# A minibinder against the helix and strand face of an archaeal HPF/RaiA protein

The surface covered by this binder consisted of one side of a helix, the strand beside it and the loop connecting them, with hydrophobic side chains lying among polar and charged ones. It belonged to an archaeal ribosome-associated protein of the HPF/RaiA family.

Target sequence: MSGGTPKTKPEHIQFVGVSELSPEDQESVSKITTEHYDKIKRSVHNLTNLTVHVKTYQQDGNRKKYSMHVRVDTPTKQQFVSTNSDDWELPKALHKAFEDIMNQIHHKLHTDVSRPS

Starting minibinder, 85 residues: SPSEEIERILEEFLERFREEPLYNFAMEKYVSIMERLKGLTEEERREILRYVREEAGKIRSEQEFVRMMLEIMRRIERFEREAAQ

Backbone model:
């Protein structure tokens, strides 16, 4: 019985820099992100935002390098941010970013879990 | 028309998955698809509709819906490239 507080649903994932990618790359980003979203949501209990920013840089000879910025916000003002996840392969860069996020979350939760519920 | 039927099918999935994590992304793809269909021939739109009809009954999750939409976009891109040559 929630006493008159409206429910806000900010659970949608926000992508930046993804619409310009090929459909194949967009599918890869959406699939990988959704898989990690479920894990993150279970680990932090409440999540107000997941933002995935794909930065694409062109190098000599039309090679592309990808840099990922991933941010997770919680209602308790916790933020988990991953930067410096670079790779010539987009799926690898994205997995690195989410592994970084999960490591940060697990370290924080391990410390907090030793407290009484 | 083929576009109207595609629209109805995609809108049904958008409503079905309106609270799922990829809803905003799916909405962006939907808007793009509907706009780009206008540039295709009627035969090309009918081929897109055939694909959508075949796949729609298999969709059980938001990710499967997104996959279908991205495949629609791949097929549109192919038709657009052929028209530009």
């Amino acid at each position: 019985m929630s006493g008159g507080t409206p429910k806000t649903k900010p659970e949608h994932i926000q992508f930046v820099g993804v619409s310009e990618l090929s459909p194949e790359d967009q599918e890869s980003v959406s699939k990988i992100t959704t898989e990690h979203y479920d894990k993150i949501k279970r680990s932090v209990h409440n999540l107000t935002n997941l933002t995935v920013h794909v930065k694409t840089y062109q190098q000599d000879g039309n090679r592309k390098k990808y840099s990922m910025h991933v941010r997770v916000d919680t209602p308790t003002k916790q933020q988990f941010v991953s930067t410096n996840s670079d790779d010539w392969e987009l799926p690898k860069a994205l997995h690195k970013a989410f592994e970084d996020i999960m490591n940060q979350i697990h370290h924080k939760l391990h410390t907090d879990v030793s407290r009484p519920s | 028309s083929p576009s109207e039927e595609i629209e109805r099918i995609l809108e049904e999935f958008l409503e079905r998955f309106r609270e799922e994590p990829l809803y905003n992304f799916a909405m962006e793809k939907y808007v793009s698809i509907m706009e780009r269909l206008k540039g295709l021939t009627e035969e090309e739109r009918r081929e897109i509709l055939r694909y959508v009809r075949e796949e729609a009954g298999k969709i059980r999750s938001e990710q499967e819906f997104v996959r279908m939409m991205l495949e629609i976009m791949r097929r549109i891109e192919r038709f657009e490239r052929e028209a530009a040559q």

All structures were predicted, and every verdict on binding was computed from them, not measured. Each design was built from and compared with the best one so far, called the reference. Swaps always refer to binder residues.

## The loop and helices facing the target

Leu22→Ala, in the binder's loop before helix 2, scored below the starting design. Leucine had rested against the target's Phe15 and Ser30, whereas alanine only grazed Ile13 and Phe15. A methyl group was probably too short to fill the space between the target's strand and helix.

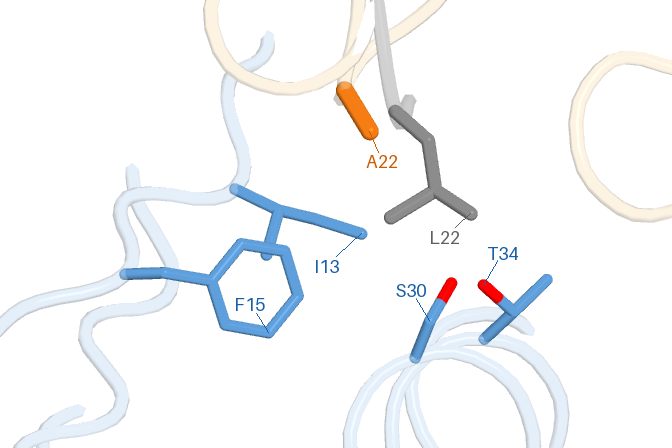
Leu22→Ala near target Ile13, Phe15, Ser30 and Thr34, with the old side chain gray, the new one orange and target residues blue. Each close-up shows one of several predicted models, with close polar atoms joined by dashes; the text follows the consensus of the predictions, so the two can differ.

Phe25→Tyr/Glu28→Ile, both in helix 2, scored far below the reference. Phe25 had nestled among the target's Phe15, Val18, Gln26 and Ser30, and Glu28 had hydrogen-bonded to target Ser19. The variant could not be placed reliably. Burying a hydroxyl or losing the hydrogen bond could each have hurt.

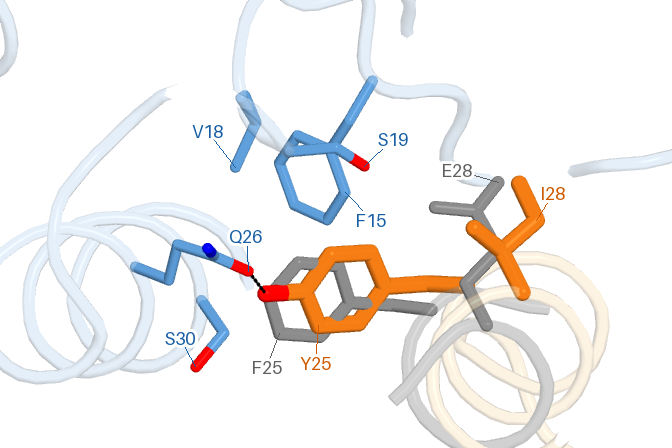
Phe25→Tyr/Glu28→Ile with target Phe15, Val18, Ser19, Gln26 and Ser30.

With Lys29→His/Leu70→Phe, the binder was predicted to bind more weakly. In helix 2, histidine kept lysine's hydrogen bond to target Gln26 but not the one to Ser19. In helix 4, phenylalanine added target Pro23 to leucine's contacts with Gln26 and Glu27. Binder Glu28, Gln63 and Arg67 also lost contacts, suggesting that the new rings disturbed the wider fit.

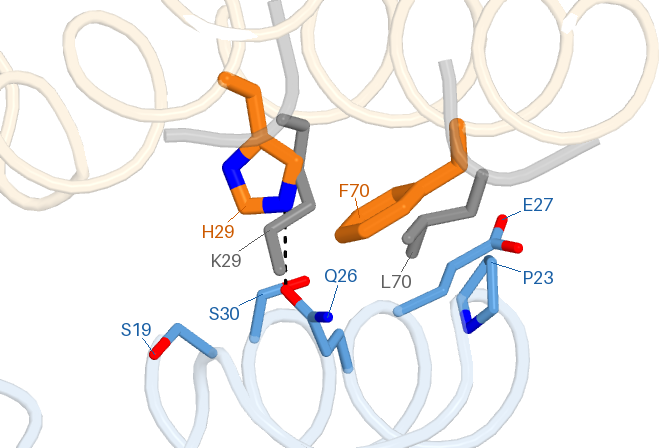
Lys29→His/Leu70→Phe beside target Ser19, Pro23, Gln26, Glu27 and Ser30.

Phe25→Ala/Arg74→Tyr fell far below the reference and gave no dependable binding arrangement. It removed both the ring lying against target Phe15 and the salt bridge from Arg74, in helix 4, to target Glu24. A hydrophobic cavity was a plausible cause, though the swaps were not tested apart.

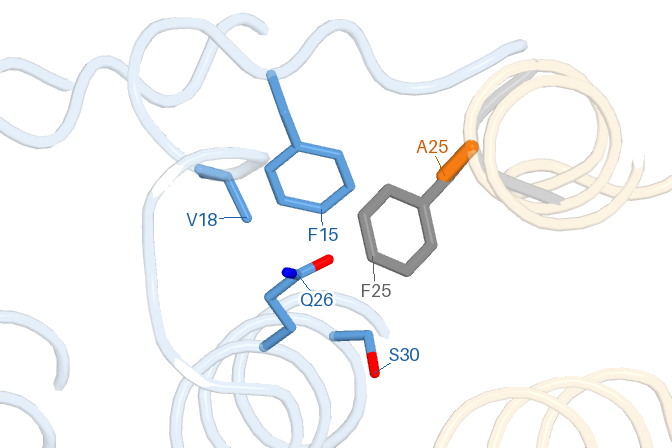
Phe25→Ala laid onto the reference pose, with target Phe15, Val18, Gln26 and Ser30.

Tyr23→Arg/Phe25→Val/Arg67→Phe was predicted to bind much more weakly. In the reference, Tyr23 had leaned on target His12, and Arg67 had formed a salt bridge with target Glu27. The variant's position was uncertain, so valine's shorter reach and the lost charge pair remained only candidate explanations.

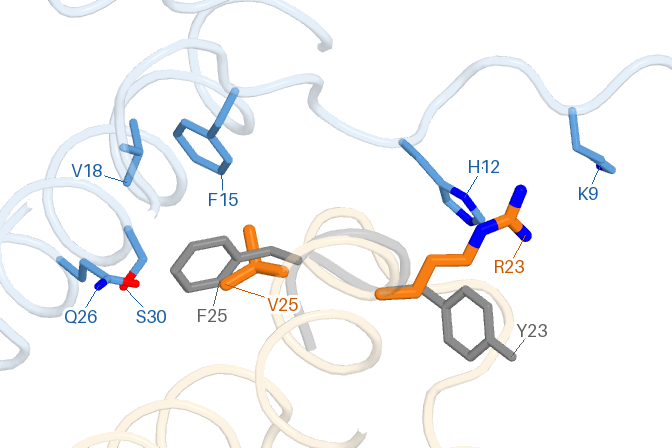
Tyr23→Arg and Phe25→Val overlaid on the reference pose, near target His12, Phe15, Val18, Gln26 and Ser30.

The design carrying Pro21→Tyr/Phe25→Asn scored far below the reference. Pro21, in the loop, had made a backbone-to-backbone hydrogen bond with target Ile13 while touching Ile13 and Tyr37. No trustworthy complex emerged, perhaps because the loop lost proline's rigidity, or because a polar amide suited the hydrophobic patch poorly.

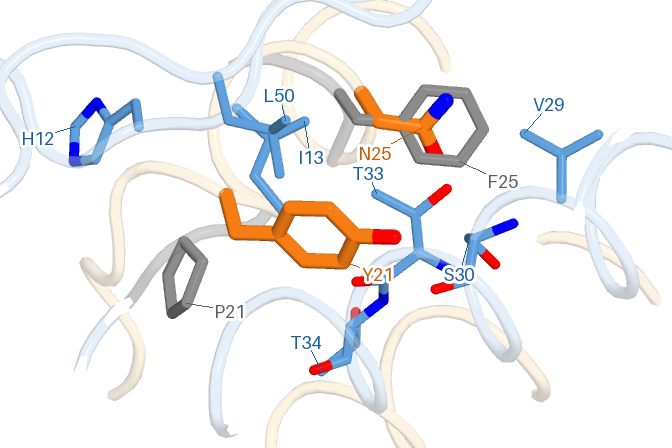
Pro21→Tyr/Phe25→Asn placed on the reference pose, with target residues including His12, Ile13, Ser30 and Thr34.

Glu20→His/Pro21→Thr also landed far below the reference. Even with Phe25 intact, the binder had no convincing placement. Since Glu20 had only brushed target His12, losing proline's fit against target Ile13 and Tyr37 seemed the likelier cause, but this pair could not establish that.

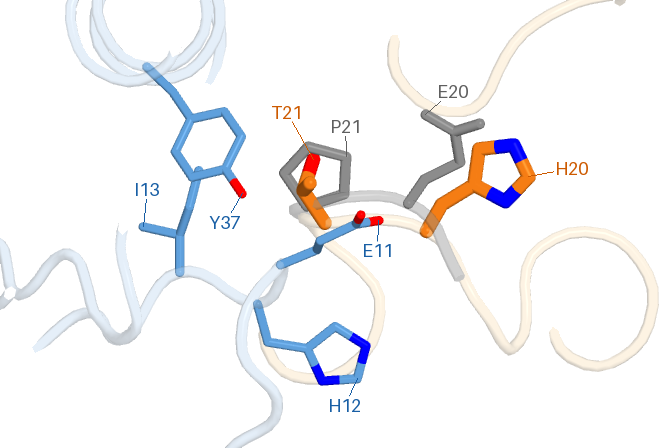
Glu20→His/Pro21→Thr alongside target Glu11, His12, Ile13 and Tyr37.

On its own, Phe25→Trp was predicted to bind more weakly. Tryptophan still met the target's Phe15, Gln26 and Ser30, but no longer Val18. Binder Leu22 traded target Ser30 for Ile13, and binder Glu28 and Lys29 lost their hydrogen bonds to target Ser19. The larger ring apparently fitted only by displacing its neighbors.

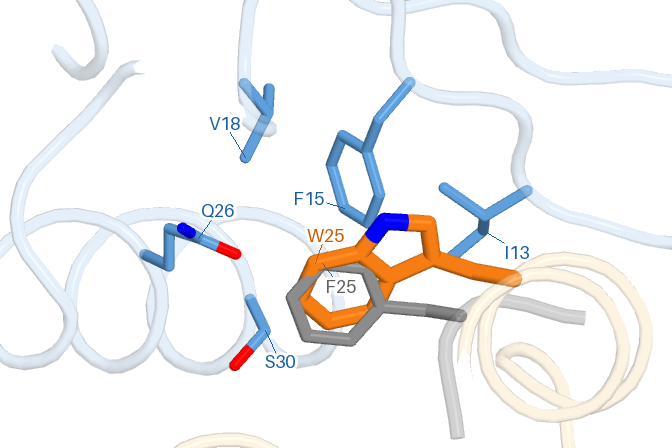
Phe25→Trp among target Ile13, Phe15, Val18, Gln26 and Ser30.

Pro21→His scored below the reference. Histidine preserved the backbone hydrogen bond to target Ile13 and the packing against Ile13 and Tyr37, so the contacts did not explain the drop. Proline's restricted backbone may have helped hold the loop in shape.

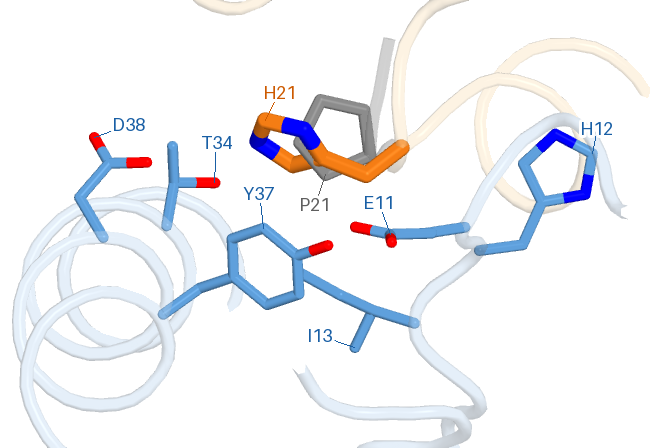
Pro21→His with target Glu11, His12, Ile13, Thr34, Tyr37 and Asp38.

## The rim and the hydrophobic center

Arg18→Ser/Met73→Leu scored above the reference, and both swaps were carried forward. Loop residue 18 made a backbone hydrogen bond to target His12 with either side chain, and residue 73 in helix 4 had no persistent target contact before or after. The contacts offered no reason for the gain, and neither swap could be credited alone.

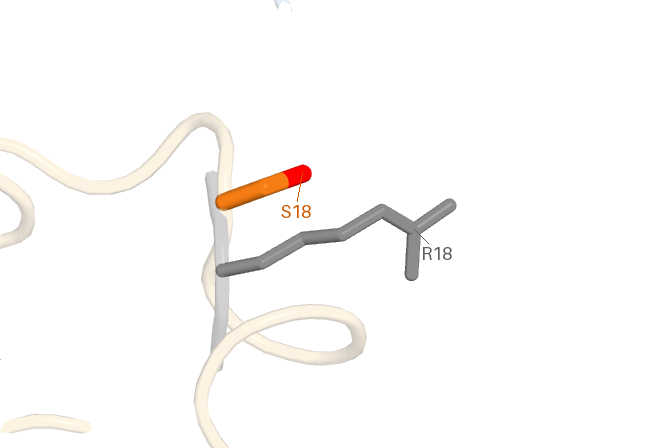
Arg18→Ser, with no target residue near enough to draw.

Predicted binding was much weaker with Phe25→Arg. The ring had lain against target Phe15, Val18 and Gln26 in the new reference, and with arginine the binder found no reliable position. This single swap tied a large loss directly to position 25, probably because a charged group is costly to bury against nonpolar side chains.

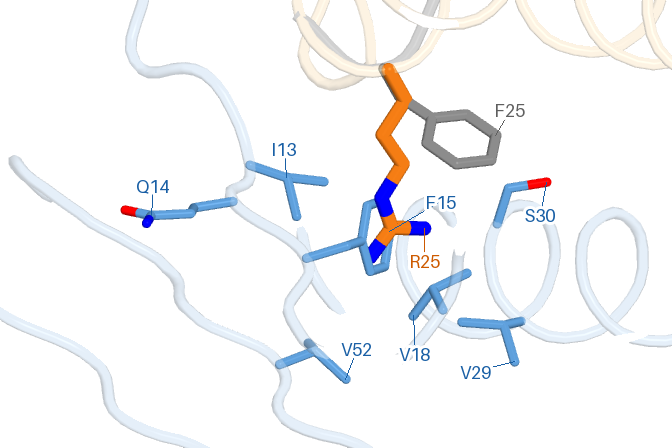
Phe25→Arg superimposed on the reference pose, with target residues including Ile13, Phe15, Val18 and Ser30.

## Helix 4 and the target's helix

Glu71→Arg/Arg74→Ala was predicted to bind more tightly and became the reference. Glu71 had made no lasting target contact, whereas Arg71 formed a salt bridge with target Glu27. Ala74 still sat against target Pro23, as arginine had. Elsewhere, binder Leu22 gained target Ile13, while binder Ser18, Tyr23 and Asn24 lost their hydrogen bond or packing with target His12. Replacing a negative charge with a positive one near Glu27 plausibly helped, although that swap was not isolated.

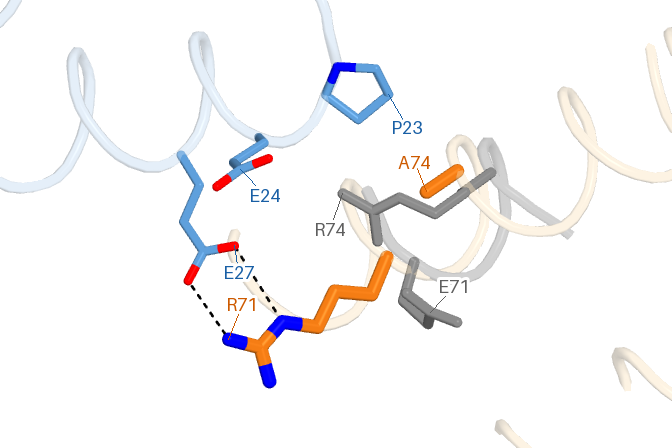
Glu71→Arg/Arg74→Ala opposite target Pro23, Glu24 and Glu27.

## Outlying positions and the strand edge

Arg60→Glu/Glu62→Gly/Ile72→Val scored above the reference and replaced it. These positions, in helix 4 and the loop before it, had no consistent target contact in either form. However, binder Glu20 gained a backbone hydrogen bond to target His12, and binder Leu22 and Phe25 both settled against target Ser30. The swaps may have adjusted the binder's seating indirectly.

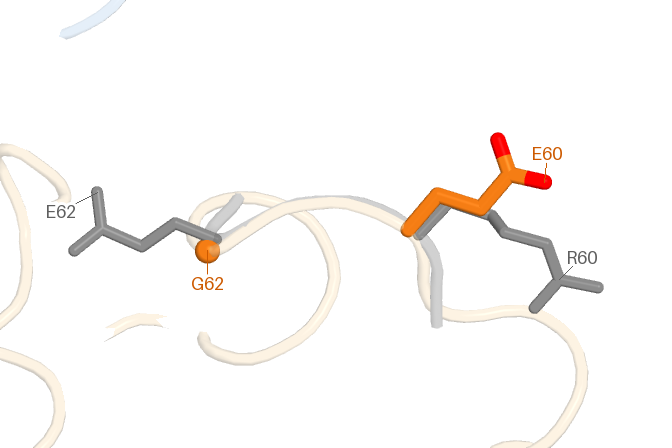
Arg60→Glu and Glu62→Gly, with no target residue within drawing distance.

Ser18→Lys/Leu73→Ala scored about level with the reference and was not kept. Residue 18 went from skimming target His12 to skimming Pro10, and residue 73 stayed at the fringe of target Pro23. Binder Glu19 lost a salt bridge to target Lys9, and binder Glu20 lost its bond to His12, suggesting that these peripheral interactions counted for little.

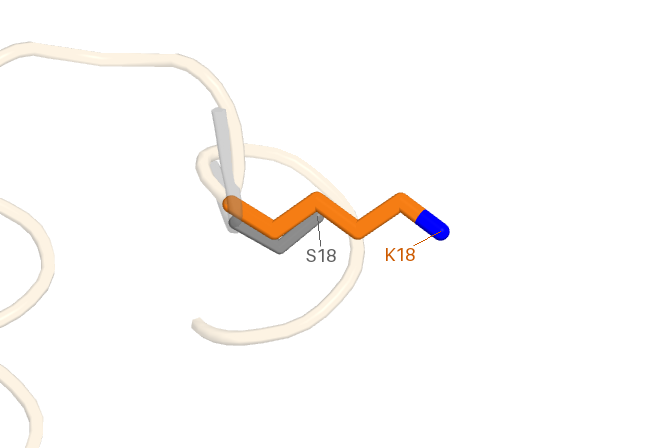
Ser18→Lys, with no target residue close enough to appear.

Glu7→Lys, in helix 1, gave tighter predicted binding and was retained. Neither side chain engaged the target steadily. Binder Leu22 regained target Ile13, while the salt bridge from binder Glu19 to target Lys9 disappeared. A longer-range charge effect was possible, but the contacts gave no clear explanation.

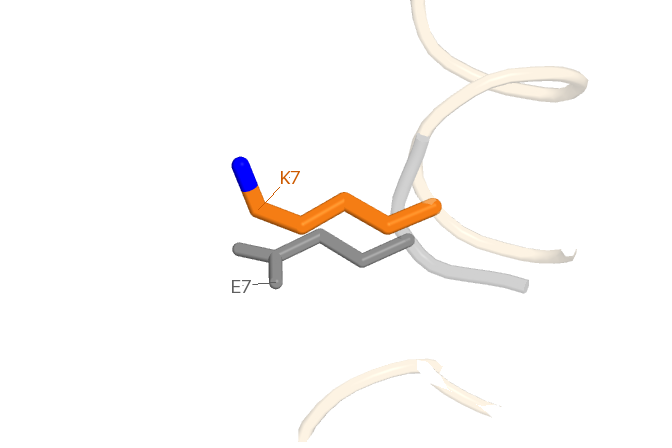
Glu7→Lys, too far from the target for any of its residues to be drawn.

Glu20→Val/Pro21→Asn/Glu77→Phe scored far below the reference. Asn21 still touched target Ile13 and Tyr37, but the backbone hydrogen bond to Ile13 was gone. Residue 20 shifted its faint contact from target His12 to Pro10, and Phe77 lay on target Pro23 as glutamate had. The broken backbone pairing was the most visible suspect, though any of the swaps could have contributed.

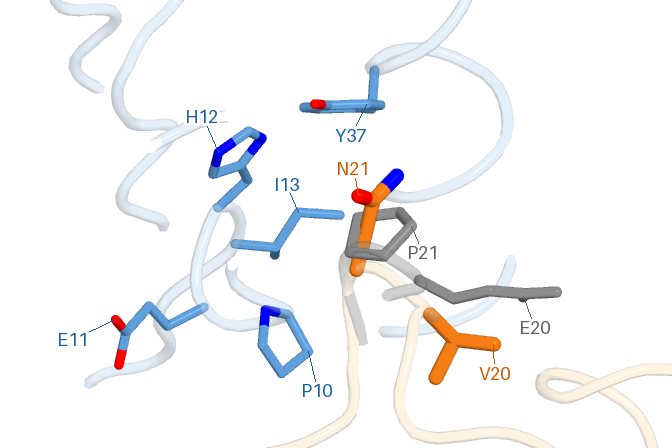
Glu20→Val and Pro21→Asn next to target Pro10, Glu11, His12, Ile13 and Tyr37.

## The whole interface

The best design combined Glu7→Lys/Arg18→Ser/Arg60→Glu/Glu62→Gly/Glu71→Arg/Ile72→Val/Met73→Leu/Arg74→Ala. It scored far above the start, and its interface was predicted with confidence.

Final sequence: SPSEEIKRILEEFLERFSEEPLYNFAMEKYVSIMERLKGLTEEERREILRYVREEAGKIESGQEFVRMMLRVLARIERFEREAAQ

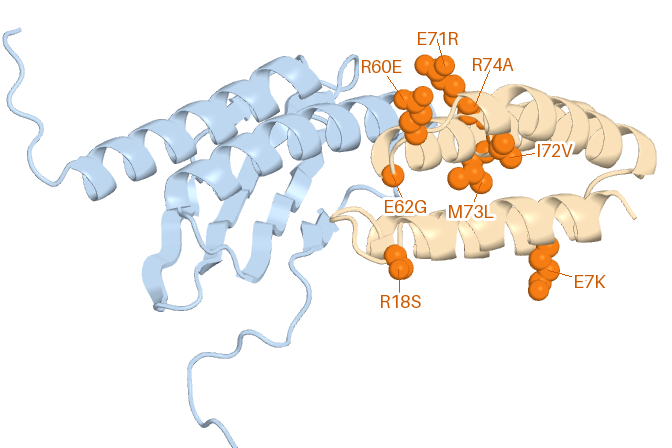
The final complex, with the target pale blue, the binder pale orange and side chains that differ from the start as orange spheres.

The predictions favored a hydrophobic center built from binder positions 21, 22 and 25. Proline at 21 paired its backbone with target Ile13 and touched Tyr37, leucine at 22 reached target Ile13, Phe15 and Ser30, and phenylalanine at 25 fitted among target Phe15, Val18, Gln26 and Ser30.

Around that center, the favored design kept Glu28 and Lys29 as hydrogen-bond partners for target Ser19. It laid Gln63, Arg67, Leu70, Ala74 and Glu77 along the target's helix, with a positive Arg71 facing target Glu27. Several gains came from positions with little direct contact, which made the periphery worth exploring.

The predictions argued against shortening Leu22, replacing Pro21, or putting a bulkier or charged residue at 25. Smaller or polar residues at 25, and rings at 29 and 70, also fared poorly, although those were tested only in combination.